# Reading a nanobody interface on FtsI

The starting design is a nanobody of 118 residues that sits with all three of its CDR loops against FtsI, a cell division protein and peptidoglycan synthetase from Streptococcaceae.

Target sequence: MVQLALNMLGTPYTPNMALSSDNLDTAMEKLRSVFAEYGLGASTGIDLPNESTGYIPKDFTVSNYITNAFGQFDNYTPLQLAQYAATVANNGKRVAPHLVEGIYGNNEQGGLGDLIEKKETKELNQVNISAENMALLKQGFYQVVNGGSGFTTGRTIAQGATVSISAKTGTAETYVNGGASAINTNVVSYAPSDSPKIAVAVVFPHNTDLSSTVSHSITRDIINLYNQQHPMN

Starting design: QVQLVESGGGLVQAGGSLRLSCAASRSISGFNILGWYRQAPGKQRELVADILPHGLSSYADSVKGRFTIARDNAKNTAYLQMNSLKPEDTAVYYCNAQDYGYKPLNLWGQGTQVTVSS

Here is the predicted structure of the unmutated complex.
Amino acid sequence: MVQLALNMLGTPYTPNMALSSDNLDTAMEKLRSVFAEYGLGASTGIDLPNESTGYIPKDFTVSNYITNAFGQFDNYTPLQLAQYAATVANNGKRVAPHLVEGIYGNNEQGGLGDLIEKKETKELNQVNISAENMALLKQGFYQVVNGGSGFTTGRTIAQGATVSISAKTGTAETYVNGGASAINTNVVSYAPSDSPKIAVAVVFPHNTDLSSTVSHSITRDIINLYNQQHPMN
Amino acid sequence: QVQLVESGGGLVQAGGSLRLSCAASRSISGFNILGWYRQAPGKQRELVADILPHGLSSYADSVKGRFTIARDNAKNTAYLQMNSLKPEDTAVYYCNAQDYGYKPLNLWGQGTQVTVSS
Repeated sequence: MVQLALNMLGTPYTPNMALSSDNLDTAMEKLRSVFAEYGLGASTGIDLPNESTGYIPKDFTVSNYITNAFGQFDNYTPLQLAQYAATVANNGKRVAPHLVEGIYGNNEQGGLGDLIEKKETKELNQVNISAENMALLKQGFYQVVNGGSGFTTGRTIAQGATVSISAKTGTAETYVNGGASAINTNVVSYAPSDSPKIAVAVVFPHNTDLSSTVSHSITRDIINLYNQQHPMN
Repeated sequence: QVQLVESGGGLVQAGGSLRLSCAASRSISGFNILGWYRQAPGKQRELVADILPHGLSSYADSVKGRFTIARDNAKNTAYLQMNSLKPEDTAVYYCNAQDYGYKPLNLWGQGTQVTVSS
């Protein structure tokens, strides 16, 4: 990610290199336009008022641009993260979430009458990505959980999973009230890996246990409970 | 609460050197970006230099080749080595620490005066 971000600036990577500001605005715009195709920094289209679209600062430095490649500058909502995972699971088809399933008239007894309008799934966009590159992206999500190297960041998710899980994990150092060290962790996931039925985002902010994998366990446990109630195998 | 305290400012002749220090009251390892800004009288505050946890740094064009930023996580300190100082470098220098995690944090020191005489 850092190497790609530096390449967009036209700068080869070297350890402890000084960063250049040339083409910064163009590089950030390009980076953010790619993120927005997945719904990151954009409205999800949810059928609720007053949706936050996250924190997407207009003023930024070269260092802010580089940290954005790590996901450590723009802040996204948990709903945007879940939509991102769903978009990957849908091979780049981004859909608006909705809570309303239908609108009905009243019957004379005060219950649901005739269906007035069924709320259908609304496609927002298709990510501009080749089928080959989407397959590589999905393989990357699969390998985070299920890779055989012993260095996968998400192997705790796989331990005890009742269905194949694909995920992307993130951990960032931070501070809590009083200045004590902590981590922010997140997991974006979908399952089953080869025929996804569910997408889950877990954000666990300000955890003072710096080695915690609790966000991984929560992800697995949510998916396992869903699979128990709505078998996906 | 993390506090940032600058030191090392003062009066120096053109062509001279100063080393600014920014001591944090707690560990600095959790900040994504540590940096130095400056503000001359009648001007807006401008970025001088900043540094990422992995040692990547950026500099304003006006200071490239003369200033060097470093961070020392063991001492909870950020440094700005300022060489070949010019009268145009005269300003109040502010330490800055940023963490754009779940709850963004952008902390500033009180500032230290640097005056470069001709």

Residues are numbered sequentially along each chain, not by an antibody scheme. Every structure and binding outcome here is computed by a prediction model rather than measured.

CDR1 gathers around the target's Tyr175, which packs against binder Phe31 and hydrogen bonds to the loop's backbone. Binder Ile33 and part of CDR2 rest on a helical stretch of the target from Ser63 to Phe70. CDR3 reaches across target Phe73, Asn75 and Thr174 and on to Val203, Pro205 and His206. Each round mutates the best design so far, called the parent sequence, and is judged against it.

## Round 1: Asp99 to Val

Binder Asp99, in CDR3, hydrogen bonds to Thr174 on a target strand. If valine is engineered into this position, the target is predicted to find the binder a looser partner, so the parent sequence stays.

The mutant cannot be placed on the target with confidence. Valine's side chain cannot form the hydrogen bond, but without a reliable structure the cause remains open.

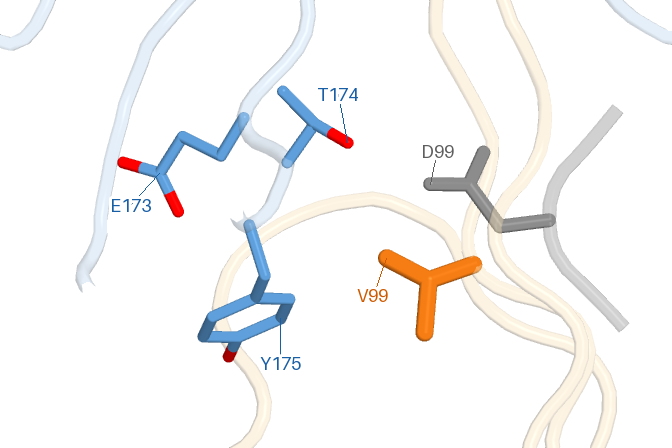
Asp99 to Val, with the old side chain in gray, the new one in orange, and target Glu173, Thr174 and Tyr175 in blue. Each close-up shows one of several predicted models, with close polar atoms joined by dashes; the text follows the consensus of the predictions, so the two can differ.

## Round 2: Ile33 to Gln and Tyr100 to Gly

Binder Ile33, in CDR1, rests on the target's helical Ser63, Asn64 and Thr67. Binder Tyr100, in CDR3, lies against target Tyr55 and Phe73, and its backbone hydrogen bonds to Asn75. For this pair of mutations, the model expects binding to fall sharply, and neither is kept.

No trustworthy pose emerges. Glutamine makes a hydrophobic position polar, while glycine removes an aromatic ring and loosens the backbone. Either could be costly, and this round cannot separate them.

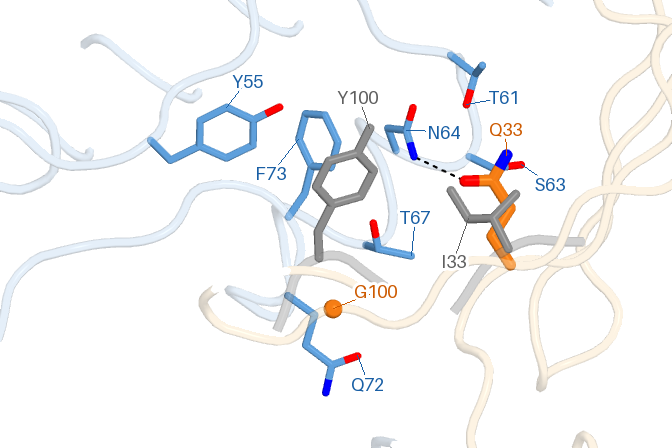
Ile33 to Gln and Tyr100 to Gly, with target residues including Tyr55, Ser63, Asn64, Thr67 and Phe73.

## Round 3: Ser58 to Val

Binder Ser58, in CDR2, touches target Leu19. Computationally, the binder carrying valine here compares favorably with the parent sequence, and Val58 is carried forward.

The valine only grazes target Ser63 and Ile66, but its surroundings shift. New packing joins binder Asp50 to target Ser63, binder Leu56 to target Phe70, and binder Tyr102 to target His206. Contacts with target Thr61 and Leu19 are lost, along with a backbone hydrogen bond to Met17. The gain may come from a reseating of CDR2 toward the helix more than from anything valine touches.

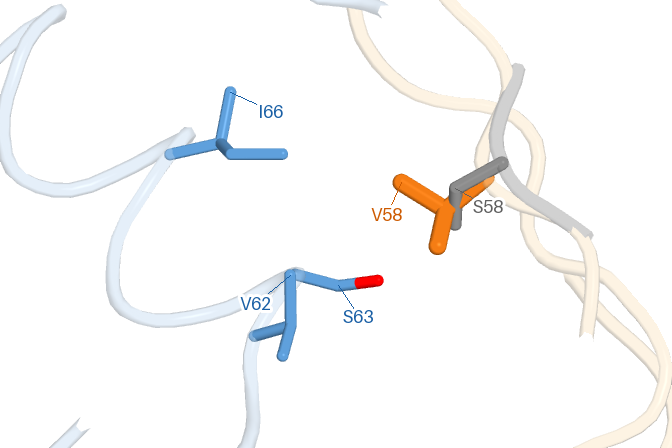
Ser58 to Val, with the old binder laid onto the new pose beside target Val62, Ser63 and Ile66.

## Round 4: Asp99 to Val

With Val58 in place, binder Asp99 both hydrogen bonds to target Thr174 and packs against it. When you put valine at position 99 of this binder, predicted affinity for the target rises. Val99 joins the parent sequence.

Valine lies against target Thr174 and Tyr175, and the backbone of binder Gly30 gains a hydrogen bond to target Glu173. Binder Tyr100 picks up target Gln72 while giving up Tyr55 and its backbone bond to Asn75. A nonpolar side chain plausibly suits the neighboring aromatic ring in this pose. Yet the same mutation loses in round 1, where the only other difference is serine at position 58, so its value appears to depend on how the rest of the binder sits.

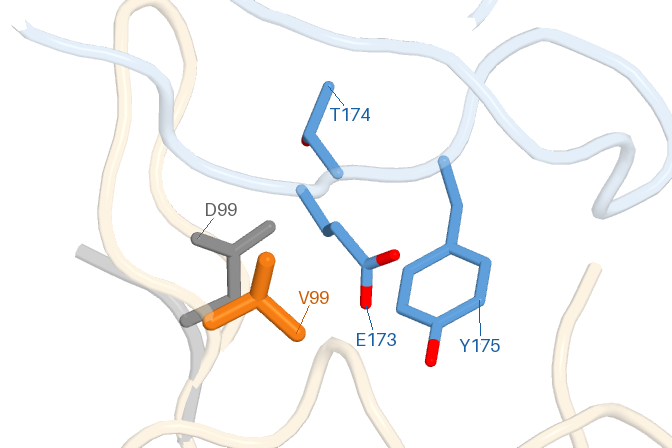
Asp99 to Val beside target Glu173, Thr174 and Tyr175.

## Round 5: Tyr100 to Leu

Binder Tyr100 now contacts target Gln72, Phe73, Asn75 and Ala172, with hydrogen bonds to Asn75 and the backbone of Asp74. The leucine variant is predicted to bind the target about as well, and the parent sequence keeps tyrosine.

Leucine settles against target Thr67, Gln72 and Phe73 without those hydrogen bonds. This suggests that they add little net benefit, as often happens when polar groups could equally bond to water.

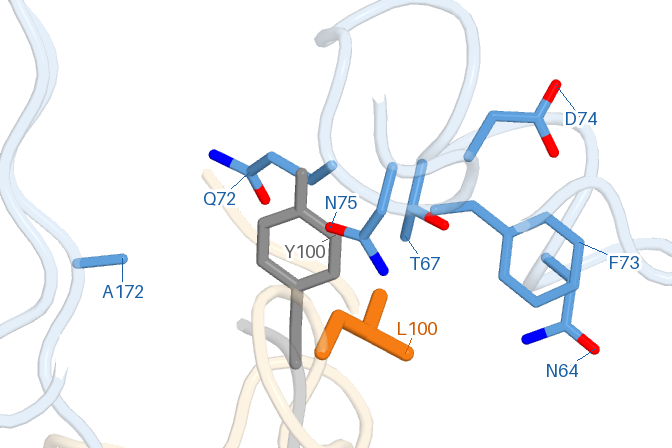
Tyr100 to Leu among target residues including Thr67, Gln72, Phe73, Asp74 and Asn75.

## Round 6: Arg26 to Ser and Tyr100 to Gln

Binder Arg26, in CDR1, hydrogen bonds to the backbone of target Gly178 and Gly179 and leans on the latter. Binder Tyr100 still meets target Gln72 through Asn75, plus Ala172. If both mutations are engineered into this binder, the target is expected to find it an unchanged partner. Neither is adopted.

Ser26 keeps a bond to the backbone of target Gly179 and touches Tyr175, while Gln100 retains only target Gln72. Binder Val2 and Tyr102 gain contacts with target Gly179 and Asn184, respectively. Neither large side chain seems essential, although opposing effects could be cancelling.

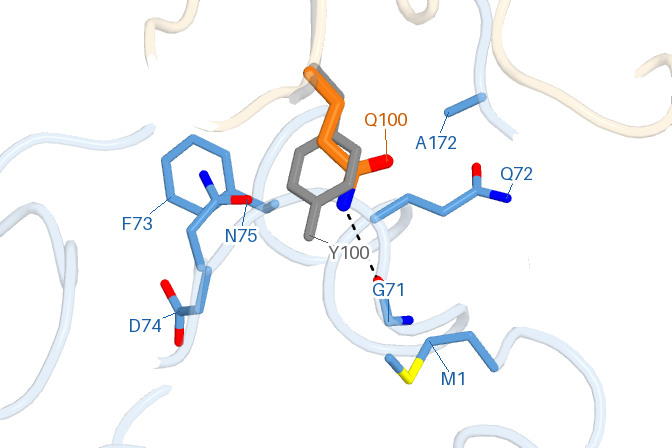
Tyr100 to Gln, with target residues including Gln72, Phe73, Asp74, Asn75 and Ala172.

## Round 7: Asn32 to Tyr

Binder Asn32, in CDR1, forms a hydrogen bond with Gln72 in a target loop. For tyrosine at this position, the model expects binding to fall steeply, so asparagine stays.

The tyrosine loses that bond and rests on target Thr67. CDR3 rearranges too: binder Tyr100 leaves target Phe73, and binder Tyr102 trades target Pro205 for Tyr55 and Asn75. A likely reading is that the ring is too bulky for a site suited to a small amide and disturbs the adjacent loop.

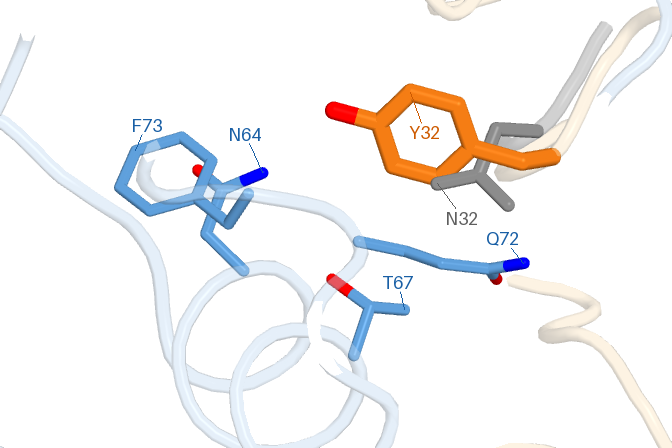
Asn32 to Tyr near target Asn64, Thr67, Gln72 and Phe73.

## Round 8: Arg26 to Val and Pro53 to Asn

Binder Arg26 still bonds to the target backbone at Gly178 and Gly179, while binder Pro53, in CDR2, just brushes target Thr67, Phe70 and Gln72. Computationally, the binder carrying both mutations binds more favorably than the parent sequence, and both are carried forward.

Val26 packs against target Tyr175 and Gly179, and Asn53 has no lasting contact with the target. Binder Tyr100 gains hydrogen bonds to target Asn64 and Thr67, and binder Leu56 moves from target Phe70 to Pro15. Binder Ile33 and Val99 release target Thr67 and Thr174, respectively. Valine may help by covering the aromatic ring, or replacing proline may let CDR2 settle differently. Neither mutation is tested alone, so the credit belongs to the pair.

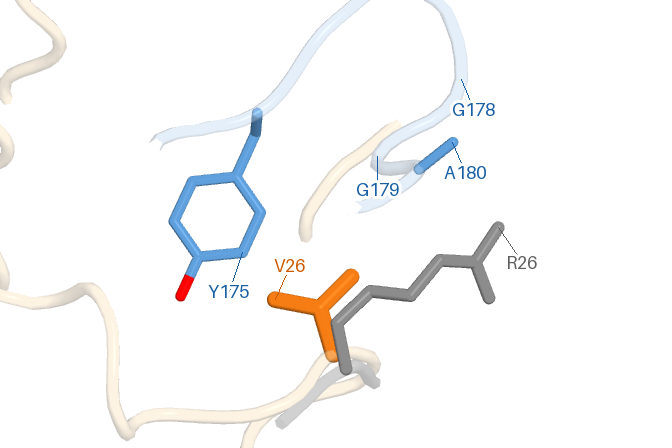
Arg26 to Val beside target Tyr175, Gly178, Gly179 and Ala180.

## Round 9: Ile33 to Ser

In the new parent sequence, binder Ile33 packs only against target Ser63. When you put serine in its place, modelled affinity for the target falls a long way, and the mutation is discarded.

Serine finds no stable partner on the target. Binder Asp50 stops packing against target Ser63, and binder Leu52 and Tyr100 lose, respectively, their packing and hydrogen bond with target Thr67. Isoleucine probably fills a space that keeps these neighbors seated on the helix, a role its own modest contact understates.

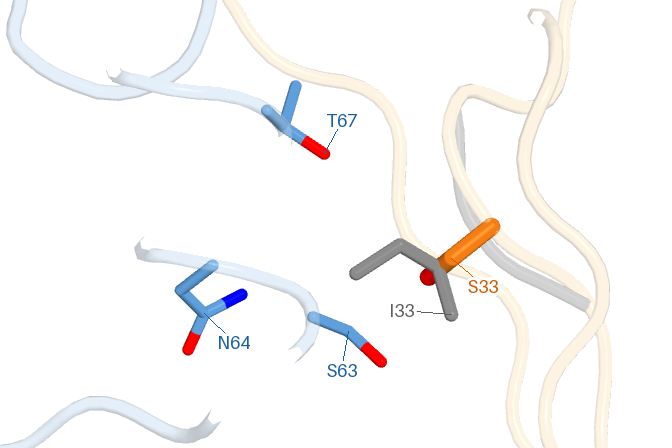
Ile33 to Ser next to target Ser63, Asn64 and Thr67.

## Round 10: Ile33 to Tyr

Binder Ile33, resting on target Ser63, now gives way to a larger, aromatic residue. The tyrosine variant is predicted to bind the target far worse, so isoleucine remains.

Tyrosine keeps the contact with target Ser63 and adds a hydrogen bond to Asn64, but binder Gln98 and Tyr100 both lose their bonds to that same asparagine. The ring seems to displace its neighbors. Together with the serine result, this points to a site that needs a nonpolar side chain of about isoleucine's size and shape.

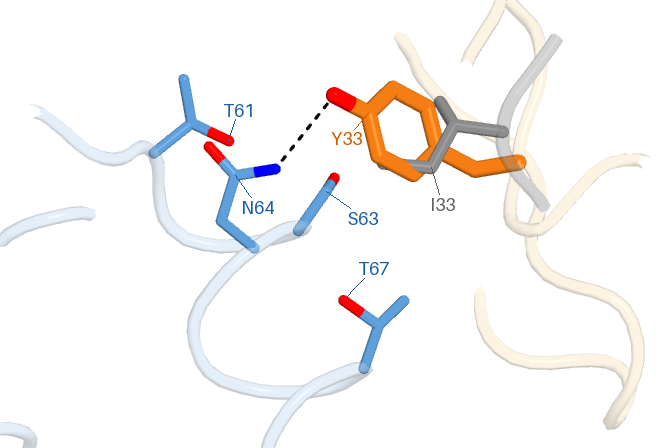
Ile33 to Tyr with target Thr61, Ser63, Asn64 and Thr67.

## Round 11: His54 to Gly

Binder His54, in CDR2, lies against target Phe70 and hydrogen bonds to Gln72. If glycine is engineered in here, the target is predicted to find the binder much the same partner. The parent sequence keeps histidine.

Glycine makes no persistent contact with the target. The contacts do not explain why this costs so little, though the histidine's interactions may only just repay the cost of ordering it and shedding water.

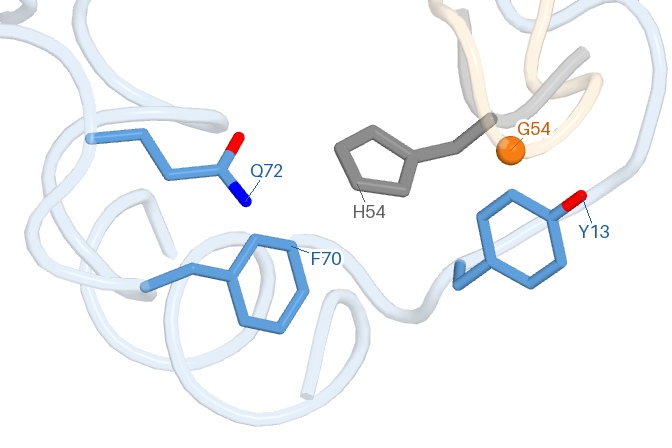
His54 to Gly near target Tyr13, Phe70 and Gln72.

## Round 12: Ser27 to Glu

Binder Ser27, in CDR1, hydrogen bonds through its backbone to target Tyr175. For glutamate at this position, the model expects binding to hold, and serine is retained.

Glutamate makes the same backbone bond. Because that interaction belongs to the main chain, the added length and charge can presumably sit in solvent.

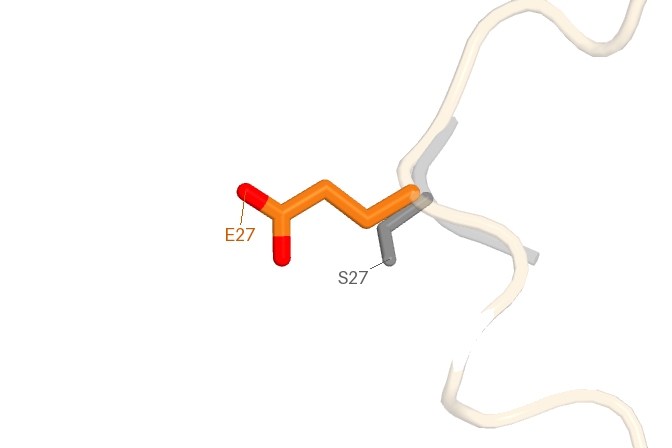
Ser27 to Glu, with no target residue close enough to be drawn.

## Round 13: Val58 to Ile

Binder Val58 now touches Val62 on the target helix. Computationally, the binder carrying isoleucine binds comparably to the parent sequence, which keeps valine.

Isoleucine reaches target Ile66 instead, and binder Leu56 loses contact with target Pro15. One hydrophobic contact appears to substitute for another, with no evident reward for the extra carbon.

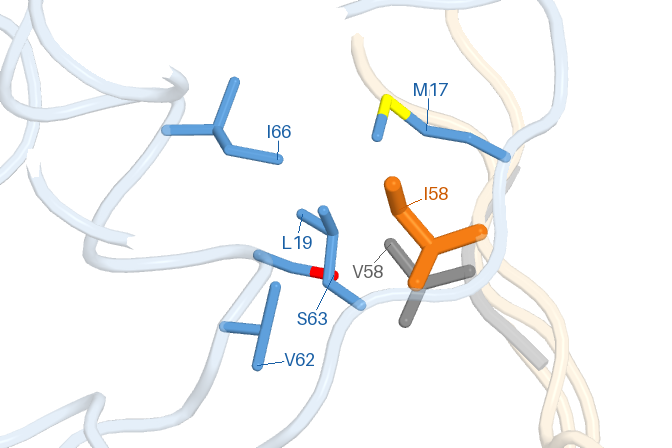
Val58 to Ile among target Met17, Leu19, Val62, Ser63 and Ile66.

## Round 14: Lys103 to Ala

Binder Lys103, in CDR3, lies against His206 on a target strand. When you put alanine there, predicted affinity for the target holds, and the parent sequence is unchanged.

Alanine scarcely reaches the histidine, and binder Pro104 loses its contact with target Tyr55. Neither the length nor the charge of lysine seems to matter much here.

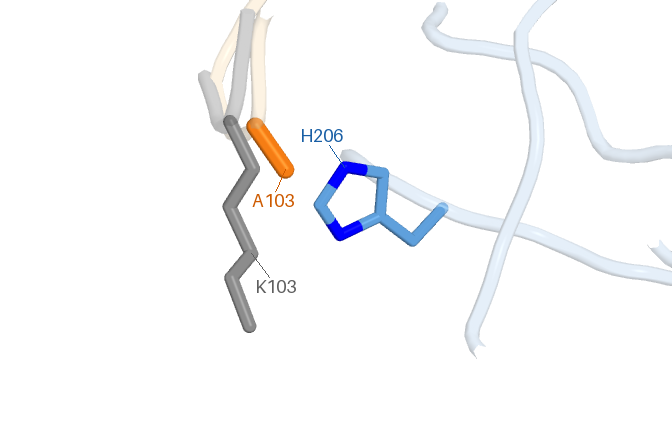
Lys103 to Ala beside target His206.

## What this target wants from a binder

The best design is the one from round 8, carrying Arg26 to Val, Pro53 to Asn, Ser58 to Val and Asp99 to Val. It is predicted to bind far better than the starting design, and its interface is modelled with confidence.

Final design: QVQLVESGGGLVQAGGSLRLSCAASVSISGFNILGWYRQAPGKQRELVADILNHGLSVYADSVKGRFTIARDNAKNTAYLQMNSLKPEDTAVYYCNAQVYGYKPLNLWGQGTQVTVSS

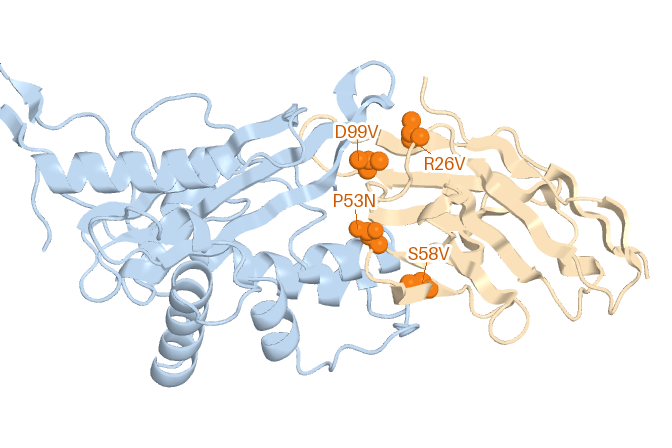
The whole final complex, with the target in pale blue, the binder in pale orange and the side chains that differ from the start as orange spheres.

The predictions favor compact nonpolar side chains at two patches. Around target Tyr175, binder Val26, Phe31 and Val99 supply packing while the CDR1 backbone supplies hydrogen bonds. Val99 helps only once Val58 is present, and Val26 is supported only together with Asn53. Along the target helix from Val62 to Thr67, the predictions favor isoleucine at binder position 33 and valine or isoleucine at 58, with binder Asp50, Gln98 and Tyr100 bonding to the helix's polar side chains.

Binder positions 27, 54 and 103 tolerate the substitutions tried, and position 100 accepts leucine, or glutamine alongside Ser26, in an earlier parent sequence. The clearest things to avoid lie in CDR1: the predictions favor keeping the small polar asparagine at position 32 over a bulky ring, and they strongly disfavor trading Ile33 for either a small polar residue or a large aromatic one.